Editing a minibinder against a DUF2442 domain-containing protein

The binder covered a patch of the target, a DUF2442 domain-containing protein, where a helix, a strand and nearby loops presented a mix of hydrophobic and charged side chains. The binder was 94 residues long and met this surface with its first two helices. All structures and outcomes here were computed, not measured.

Target sequence: MFARKIRVEYDDNGRTSPCPLKWLDSFSMRNFTNATVFDDTLPLADGQMEIGSSVPLDQLKSAMEDWFRRKGYLPKDSHLSLAENETAQQTTSQ

Starting binder: SKKEQRRKALELKRRMKRMYKDVKAQGDEKLEDLYEEFVAAFVDALQNGFSPKDVEEVKKSYRELMKEAKKHGKKLERKIEKILEEFEKIAAMS

Structure prediction before any mutation:
């Protein structure tokens, strides 16, 4: 199994909530001229995305936070939490 | 099966995401907006299980998109047409 699956959550007034699929789609399906590093993302459901093996999570988190703040979805002082899900062929080096 | 339908729909979503480069290259903001609406209708259909209402919304958005797309040549038209053809195959799997 190749795909990296991640959970994408946000701080919702002290609670951790899954980012709605519409937020994830607004980011992932937007037109990324010359930004190929994020072409390899696919939202699956609320709080869940499939990403390519080469997608840098720190850069993805920052880009998503910037976009969601610009869209008015995410307050400026709130942050996302990205965590990899385990797969059947997971590596032990994390 | 429903699992196979979902798998194929996610593959099509990935293909539709890659198509944004071709759409943006045309330099037509109206075309970009219509393509985004077409993608949004497809995403709703995926989330809602391809009901007849969802399917009709995708076809409606397709027709509006194609009115604008034909201004940009047959290559673009054919690419969008193939996406709808695959969508119809996937919807018929229900």
């Amino acid at each position: 199994m190749f795909a990296r699956k991640i959970r994408v959550e946000y701080d919702d007034n002290g609670r951790t909530s899954p980012c709605p699929l519409k937020w994830l789609d607004s980011f992932s399906m937007r037109n990324f001229t010359n930004a190929t590093v994020f072409d390899d993302t696919l939202p699956l459901a609320d709080g869940q995305m499939e990403i390519g093996s080469s997608v840098p999570l720190d850069q993805l988190k920052s880009a998503m936070e910037d976009w969601f703040r610009r869209k008015g979805y995410l307050p400026k002082d709130s942050h996302l939490s990205l965590a990899e899900n385990e797969t059947a062929q997971q590596t032990t080096s994390q | 099966s429903k699992k196979e339908q979902r798998r194929k729909a996610l593959e099509l979503k990935r293909r539709m995401k890659r198509m944004y480069k071709d759409v943006k290259a045309q330099g037509d903001e109206k075309l970009e907006d219509l393509y985004e609406e077409f993608v949004a209708a497809f995403v709703d259909a995926l989330q809602n299980g391809f009901s007849p209402k969802d399917v009709e919304e995708v076809k409606k958005s397709y027709r509006e998109l194609m009115k604008e797309a034909k201004k940009h040549g047959k290559k673009l038209e054919r690419k969008i047409e193939k996406i709808l053809e695959e969508f119809e195959k996937i919807a018929a799997m229900s």

Each mutant was compared with the parent, meaning the best design up to that point. Residues belong to the binder unless marked as the target's.

With alanine in place of both Arg14 and Tyr20, and arginine in place of Lys21, predicted affinity went down. Arg14 had formed a salt bridge with target Glu50, and Tyr20 had rested against target Met29 and Arg30. Alanine could probably do neither job, but the mutant had no reliable pose from which to read new contacts.

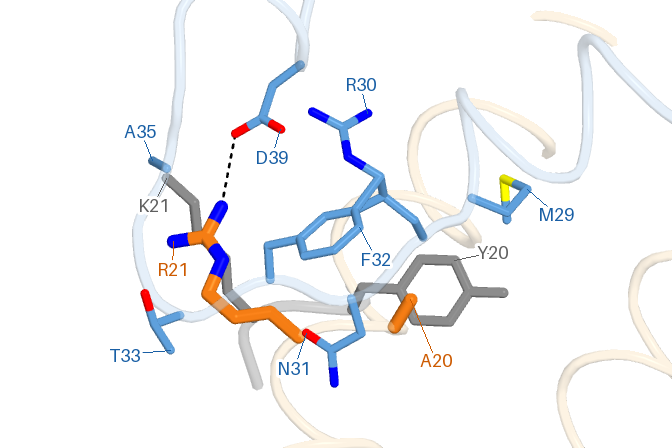
Alanine in place of Tyr20 and arginine in place of Lys21 near target Met29, Arg30 and Asp39, with old side chains gray, new ones orange and target residues blue. Dashes in these pictures mark polar contacts in a single prediction; the discussion ignores those that don't recur across predictions.

The mutant with leucine in place of both Lys8 and Val39, and glutamate in place of Gln26, had an estimated affinity close to the parent's. Only position 39 steadily touched the target, at Met29, before and after. Glu36 gained contact with that methionine while Lys17 and Lys21 lost target Asp39, perhaps an even trade. The parent stayed.

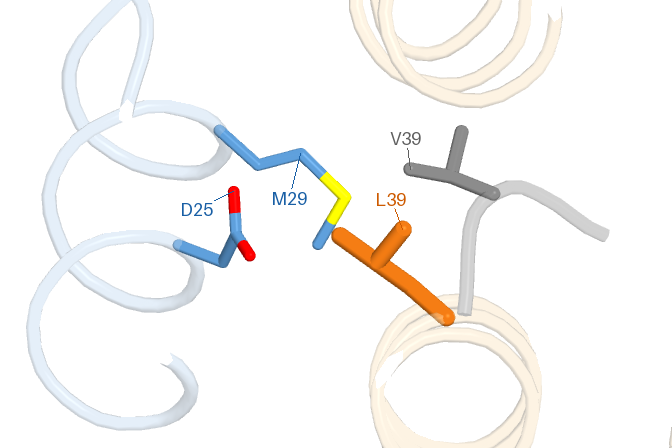
Leucine in place of Val39, with target Asp25 and Met29.

Next came aspartate in place of Arg14, glutamine in place of Lys17, alanine in place of Val39 and asparagine in place of Gln47, which tended to worsen modelled binding. Lys17 had hydrogen-bonded to target Ser28, and Arg14 had paired with target Glu50, which an aspartate might repel. The new arrangement was uncertain.

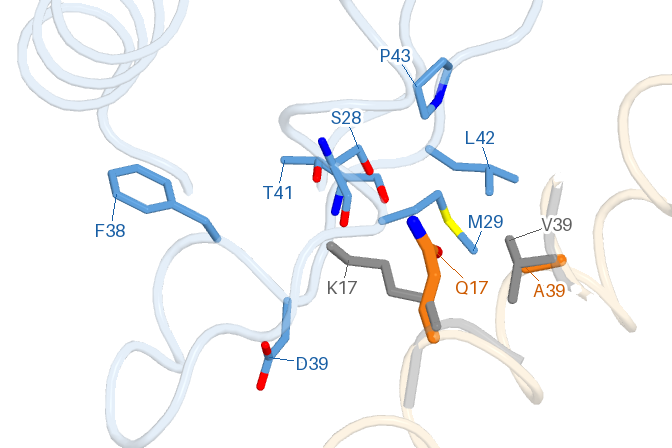
Glutamine in place of Lys17 and alanine in place of Val39, overlaid on the parent's pose near target Ser28, Met29 and Asp39.

Glutamate in place of Arg6, glutamine in place of Lys13, serine in place of Arg14 and arginine in place of Lys17 rendered the binder less potent in the prediction. Lys13 had made a salt bridge to target Asp25 and a hydrogen bond to the backbone of target Pro43. No dependable pose emerged, possibly because helix 1 had lost so much positive charge.

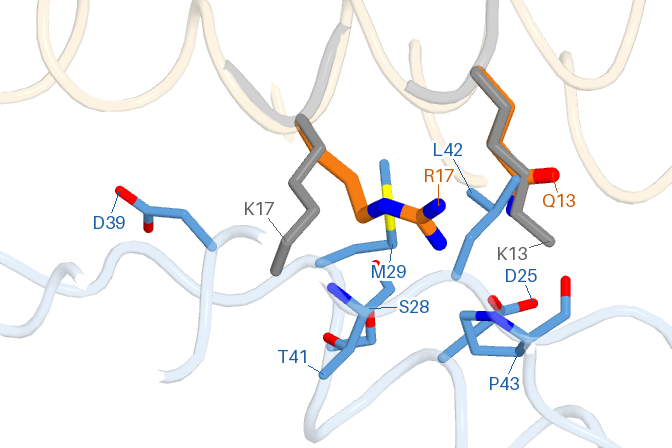
Arginine in place of Lys17 and glutamine in place of Lys13, overlaid on the parent's pose near target Asp25, Ser28 and Pro43.

Tryptophan in place of Arg6, valine in place of Tyr20 and lysine in place of Val43 appeared to compromise predicted binding. Arg6 had only grazed target Leu44, while Val43 had sat against target Asp25. A lysine there might have paired with the acid, but this combination, which also removed the Tyr20 ring, could not be placed reliably.

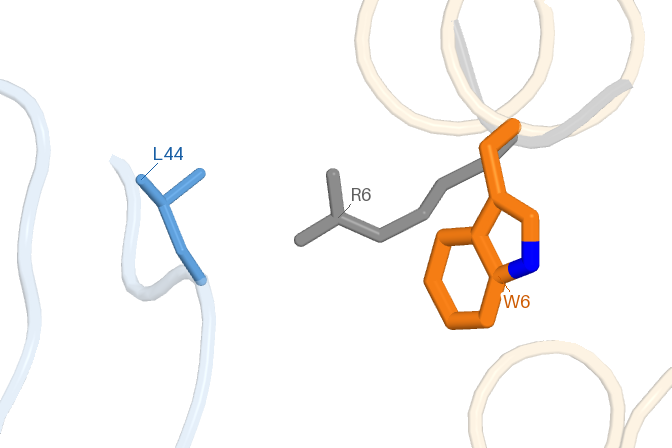
Tryptophan in place of Arg6, overlaid on the parent's pose beside target Leu44.

Arginine in place of Lys13, tyrosine in place of Arg14, histidine in place of Lys24 and asparagine in place of Val43 made computed binding weaker. Lys24 had touched target Thr33, and tyrosine lacked the charge for Arg14's salt bridge. With the new contacts unresolved, the blame could not be divided.

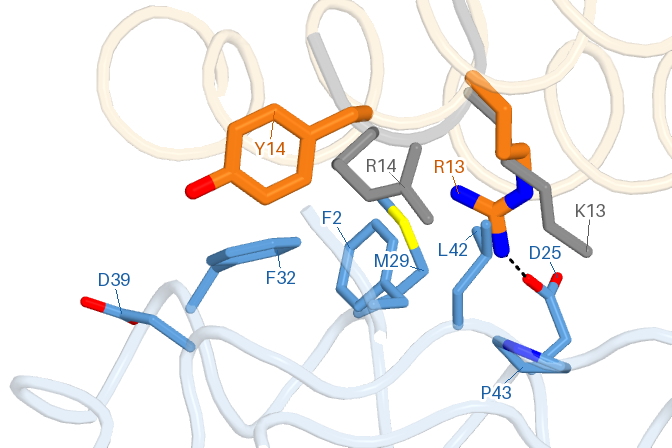
Arginine in place of Lys13 and tyrosine in place of Arg14, with target Asp25, Asp39 and Leu42.

With serine in place of Leu10, arginine in place of Lys13, tyrosine in place of Lys17 and methionine in place of Val43, predicted affinity fell. Leu10 had nestled against Leu42 and Leu44 on the target's strand. A small polar serine would probably cover those leucines poorly, though the pose was too uncertain to check.

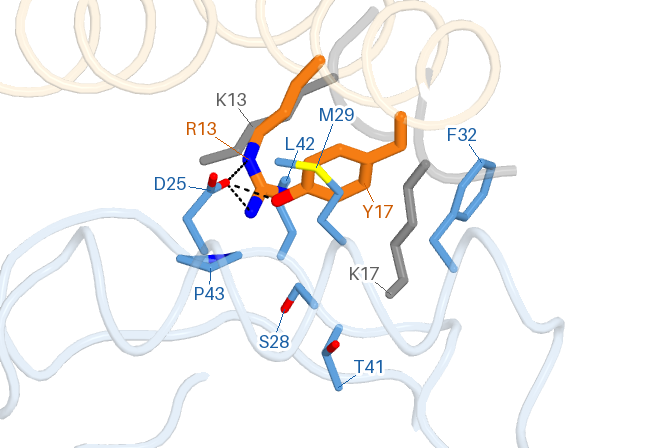
Tyrosine in place of Lys17 and arginine in place of Lys13, with target Asp25, Ser28 and Met29.

For asparagine in place of Lys17, tryptophan in place of Tyr20 and tyrosine in place of Lys24, estimated affinity was lower than the parent's. No clear binding mode appeared. Asparagine may have been too short to reach target Ser28, and the larger rings may have crowded target Met29 and Thr33.

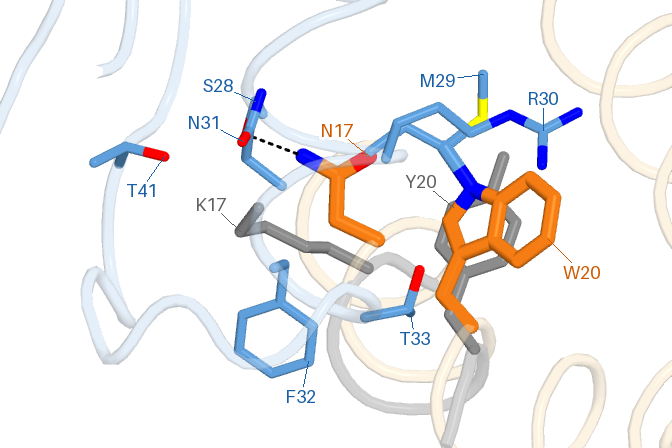
Asparagine in place of Lys17 and tryptophan in place of Tyr20, with target Ser28, Met29 and Arg30.

Then came glutamine in place of Arg6, arginine in place of Lys13, lysine in place of Arg14 and methionine in place of Gln47, which tended to worsen predicted binding. Positions 13 and 14 stayed positive, yet the pose became unreliable. Side-chain shape may have mattered there, or the cost may have lain elsewhere, such as where Gln47 had met target Leu21.

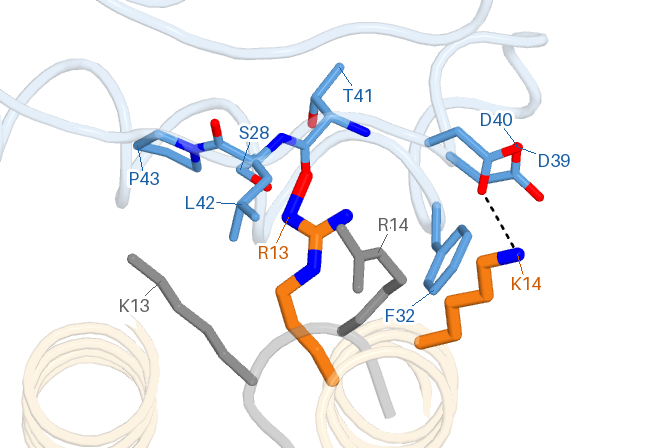
Arginine in place of Lys13 and lysine in place of Arg14, with target Asp39, Leu42 and Pro43.

Glutamine in place of Leu10, with arginine in place of both Lys21 and Lys75, left the modelled binder less potent. Lys75 had made no lasting target contact, and arginine kept the charge with which Lys21 had met target Asp39. That made the loss of hydrophobic Leu10 a plausible cause, without a trustworthy pose to confirm it.

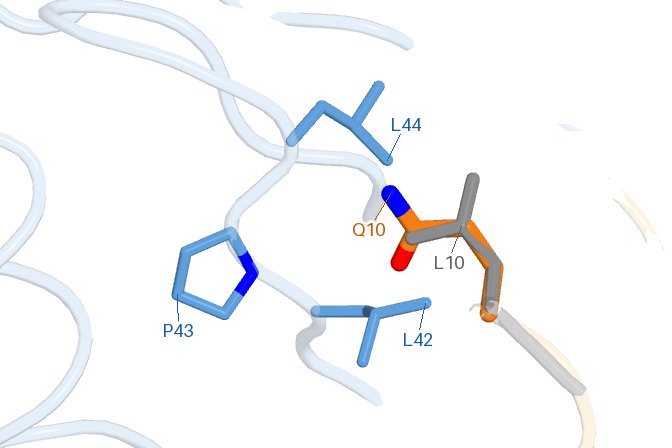
Glutamine in place of Leu10, overlaid on the parent's pose near target Leu42, Pro43 and Leu44.

Lysine in place of Arg6, alanine in place of Lys13, isoleucine in place of Arg14 and leucine in place of Val43 appeared to compromise computed binding. Nonpolar side chains could not supply the salt bridges to target Asp25 and Glu50, which may explain why no convincing complex emerged.

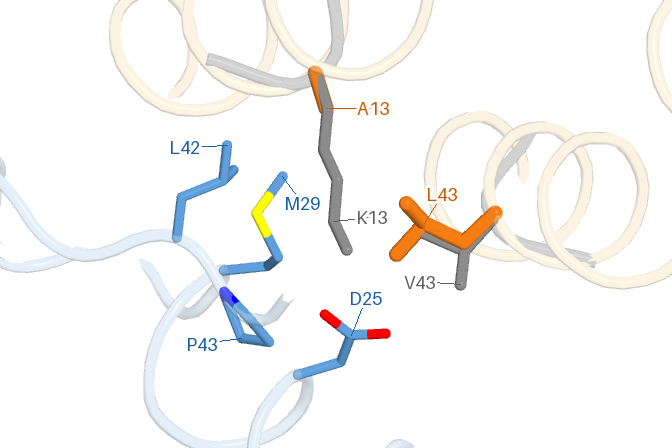
Alanine in place of Lys13 and leucine in place of Val43, overlaid on the parent's pose near target Asp25 and Met29.

Glutamine in place of Leu10, arginine in place of Lys21, leucine in place of Val39 and glutamate in place of Gln47 made predicted binding weaker. Positions 10 and 47 had both faced target leucines, which probably made poor neighbors for an amide and an acid, respectively. The mutant's own contacts were undetermined.

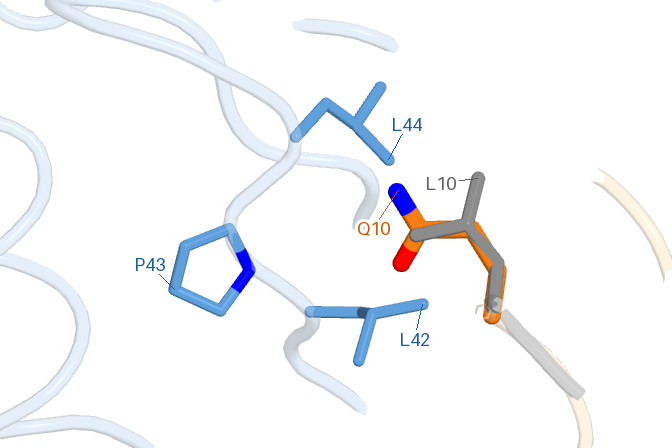
Glutamine in place of Leu10, laid onto the parent's pose beside target Leu42 and Leu44.

With phenylalanine in place of Arg6, tyrosine in place of Lys17 and aspartate in place of Tyr20, modelled affinity dropped. Aspartate might have suited target Arg30 but offered little to target Met29, which both Lys17 and Tyr20 had covered. The pose was again doubtful.

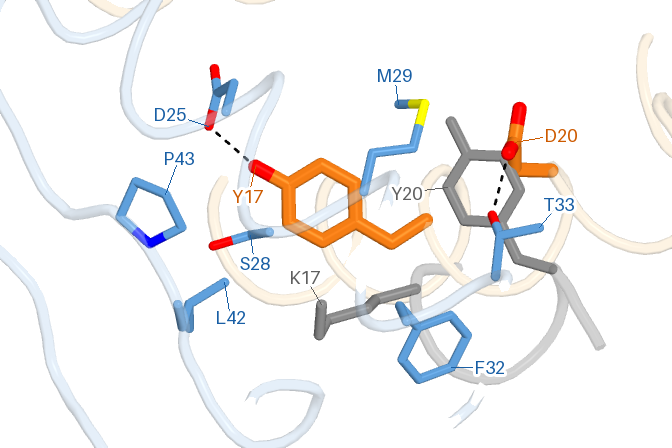
Tyrosine in place of Lys17 and aspartate in place of Tyr20, with target Ser28, Met29 and Phe32.

The mutant with phenylalanine in place of Tyr20, arginine in place of Lys21 and alanine in place of Glu86 had an estimated affinity near the parent's. Phe20 kept contact with target Met29, though not target Arg30, and Arg21 preserved the salt bridge to target Asp39. Position 86 remained outside the interface. The tyrosine hydroxyl thus seemed dispensable here, but the edits were not kept.

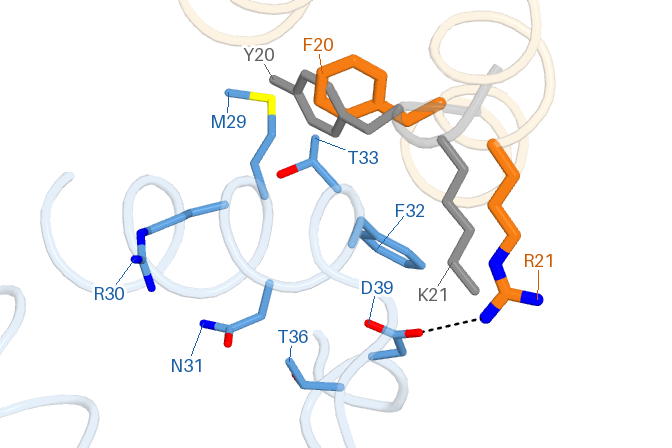
Phenylalanine in place of Tyr20 and arginine in place of Lys21, with target Met29, Arg30 and Asp39.

Another mutant had tryptophan in place of Arg6, glutamine in place of Tyr20, alanine in place of Val43 and phenylalanine in place of Gln47, which tended to worsen computed binding. Its placement was unreliable. Losing the ring over target Met29 and shortening the side chain against target Asp25 may both have loosened the fit.

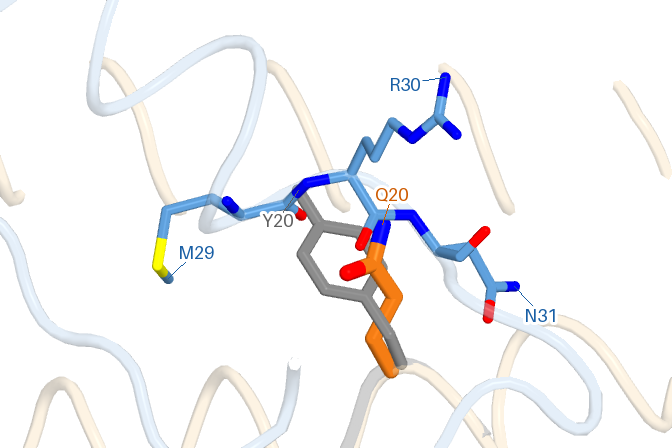
Glutamine in place of Tyr20, overlaid on the parent's pose near target Met29, Arg30 and Asn31.

Phenylalanine in place of Arg6, with asparagine in place of both Tyr20 and Lys24, rendered the binder less potent in the prediction. Short amides probably could not reproduce the old contacts with target Met29, Arg30 and Thr33, though no firm pose showed what they did instead.

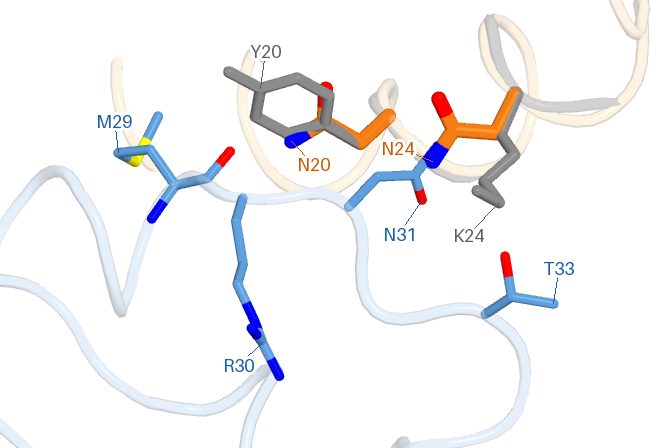
Asparagine in place of Tyr20 and Lys24, overlaid on the parent's pose near target Met29, Arg30 and Thr33.

Glutamate in place of Lys24, with leucine in place of both Val39 and Ala40, appeared to boost predicted binding greatly, and this mutant replaced the starting design as the parent. Glu24 kept the contact with target Thr33 and added a hydrogen bond to it. Leu39 reached target Asp25 as well as Met29, and Leu40 lay against target Lys22, whereas alanine had made no steady contact.

Nearby, Tyr35 met target Met29, Glu36 hydrogen-bonded to target Ser26, and Lys13 settled against target Asp25. In exchange, Leu10, Lys13 and Lys17 lost their packing with target Leu44, Leu42 and Asp39, respectively. The longer leucines plausibly seated helix 2 more fully on the target's helix. No edit was tested alone, however, and Leu39 had earlier been part of a neutral mutant.

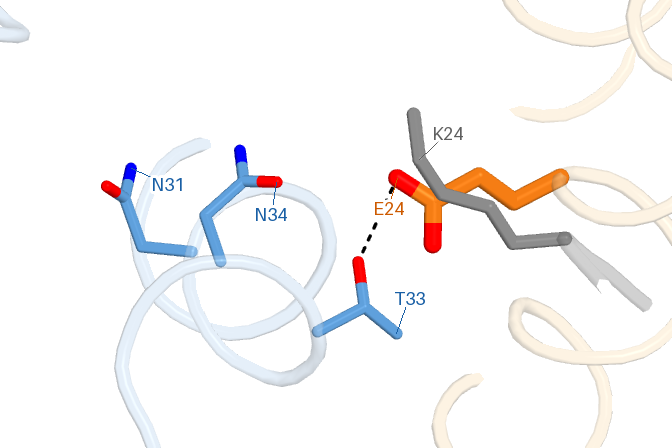
Glutamate in place of Lys24, with target Asn31, Thr33 and Asn34.

Arginine in place of Lys3, leucine in place of Gln5, valine in place of Met19 and alanine in place of Glu77 made predicted binding stronger, and these edits were kept too. None of these positions steadily touched the target before or after, and Glu24 lost its hydrogen bond to target Thr33, so the contacts did not explain the gain.

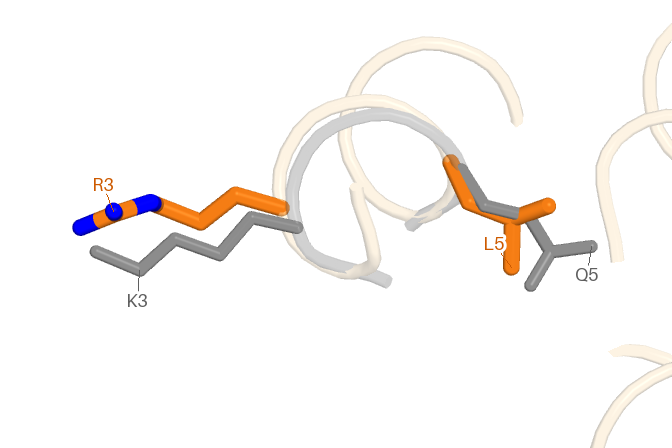
Arginine in place of Lys3 and leucine in place of Gln5, with no target residue close enough to draw.

That mutant was the best overall, with far better predicted binding than the start. It carried Arg3, Leu5, Val19, Glu24, Leu39, Leu40 and Ala77, and its interface was modelled with confidence.

Final binder: SKRELRRKALELKRRMKRVYKDVEAQGDEKLEDLYEEFLLAFVDALQNGFSPKDVEEVKKSYRELMKEAKKHGKKLARKIEKILEEFEKIAAMS

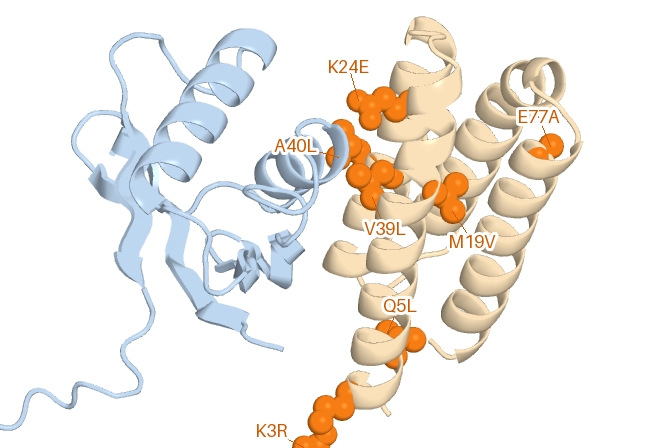
The whole final complex, with the target pale blue, the binder pale orange and side chains that differ from the start as orange spheres.

On helix 1, the predictions favored a hydrophobic side chain at position 10 against target Leu44, and long, positive side chains at 13, 14 and 17. In the final model, Lys13 paired with target Asp25, Arg14 lay against target Leu42, and Lys17 hydrogen-bonded to target Ser28 and the backbone of target Asp39 and Thr41. Position 20 suited tyrosine or phenylalanine over target Met29.

On helix 2, they favored aliphatic side chains, Leu39, Leu40 and Val43, along the target's helix from Leu21 to Met29, with Gln47 touching target Leu21 and hydrogen-bonding to target Asp46. Acidic residues bordered this patch, although none was tested by an edit: Glu32, Asp33 and Glu36 paired with target Arg30, Glu36 also with target Lys71, and Asp44 with target Lys22.

The predictions disfavored combinations that put a polar residue at position 10, replaced Lys13, Arg14, Lys17, Val43 or Gln47, or exchanged Tyr20 for anything tried other than phenylalanine. Because every mutant carried several edits, these were patterns across combinations, and the cost of any single edit remained uncertain.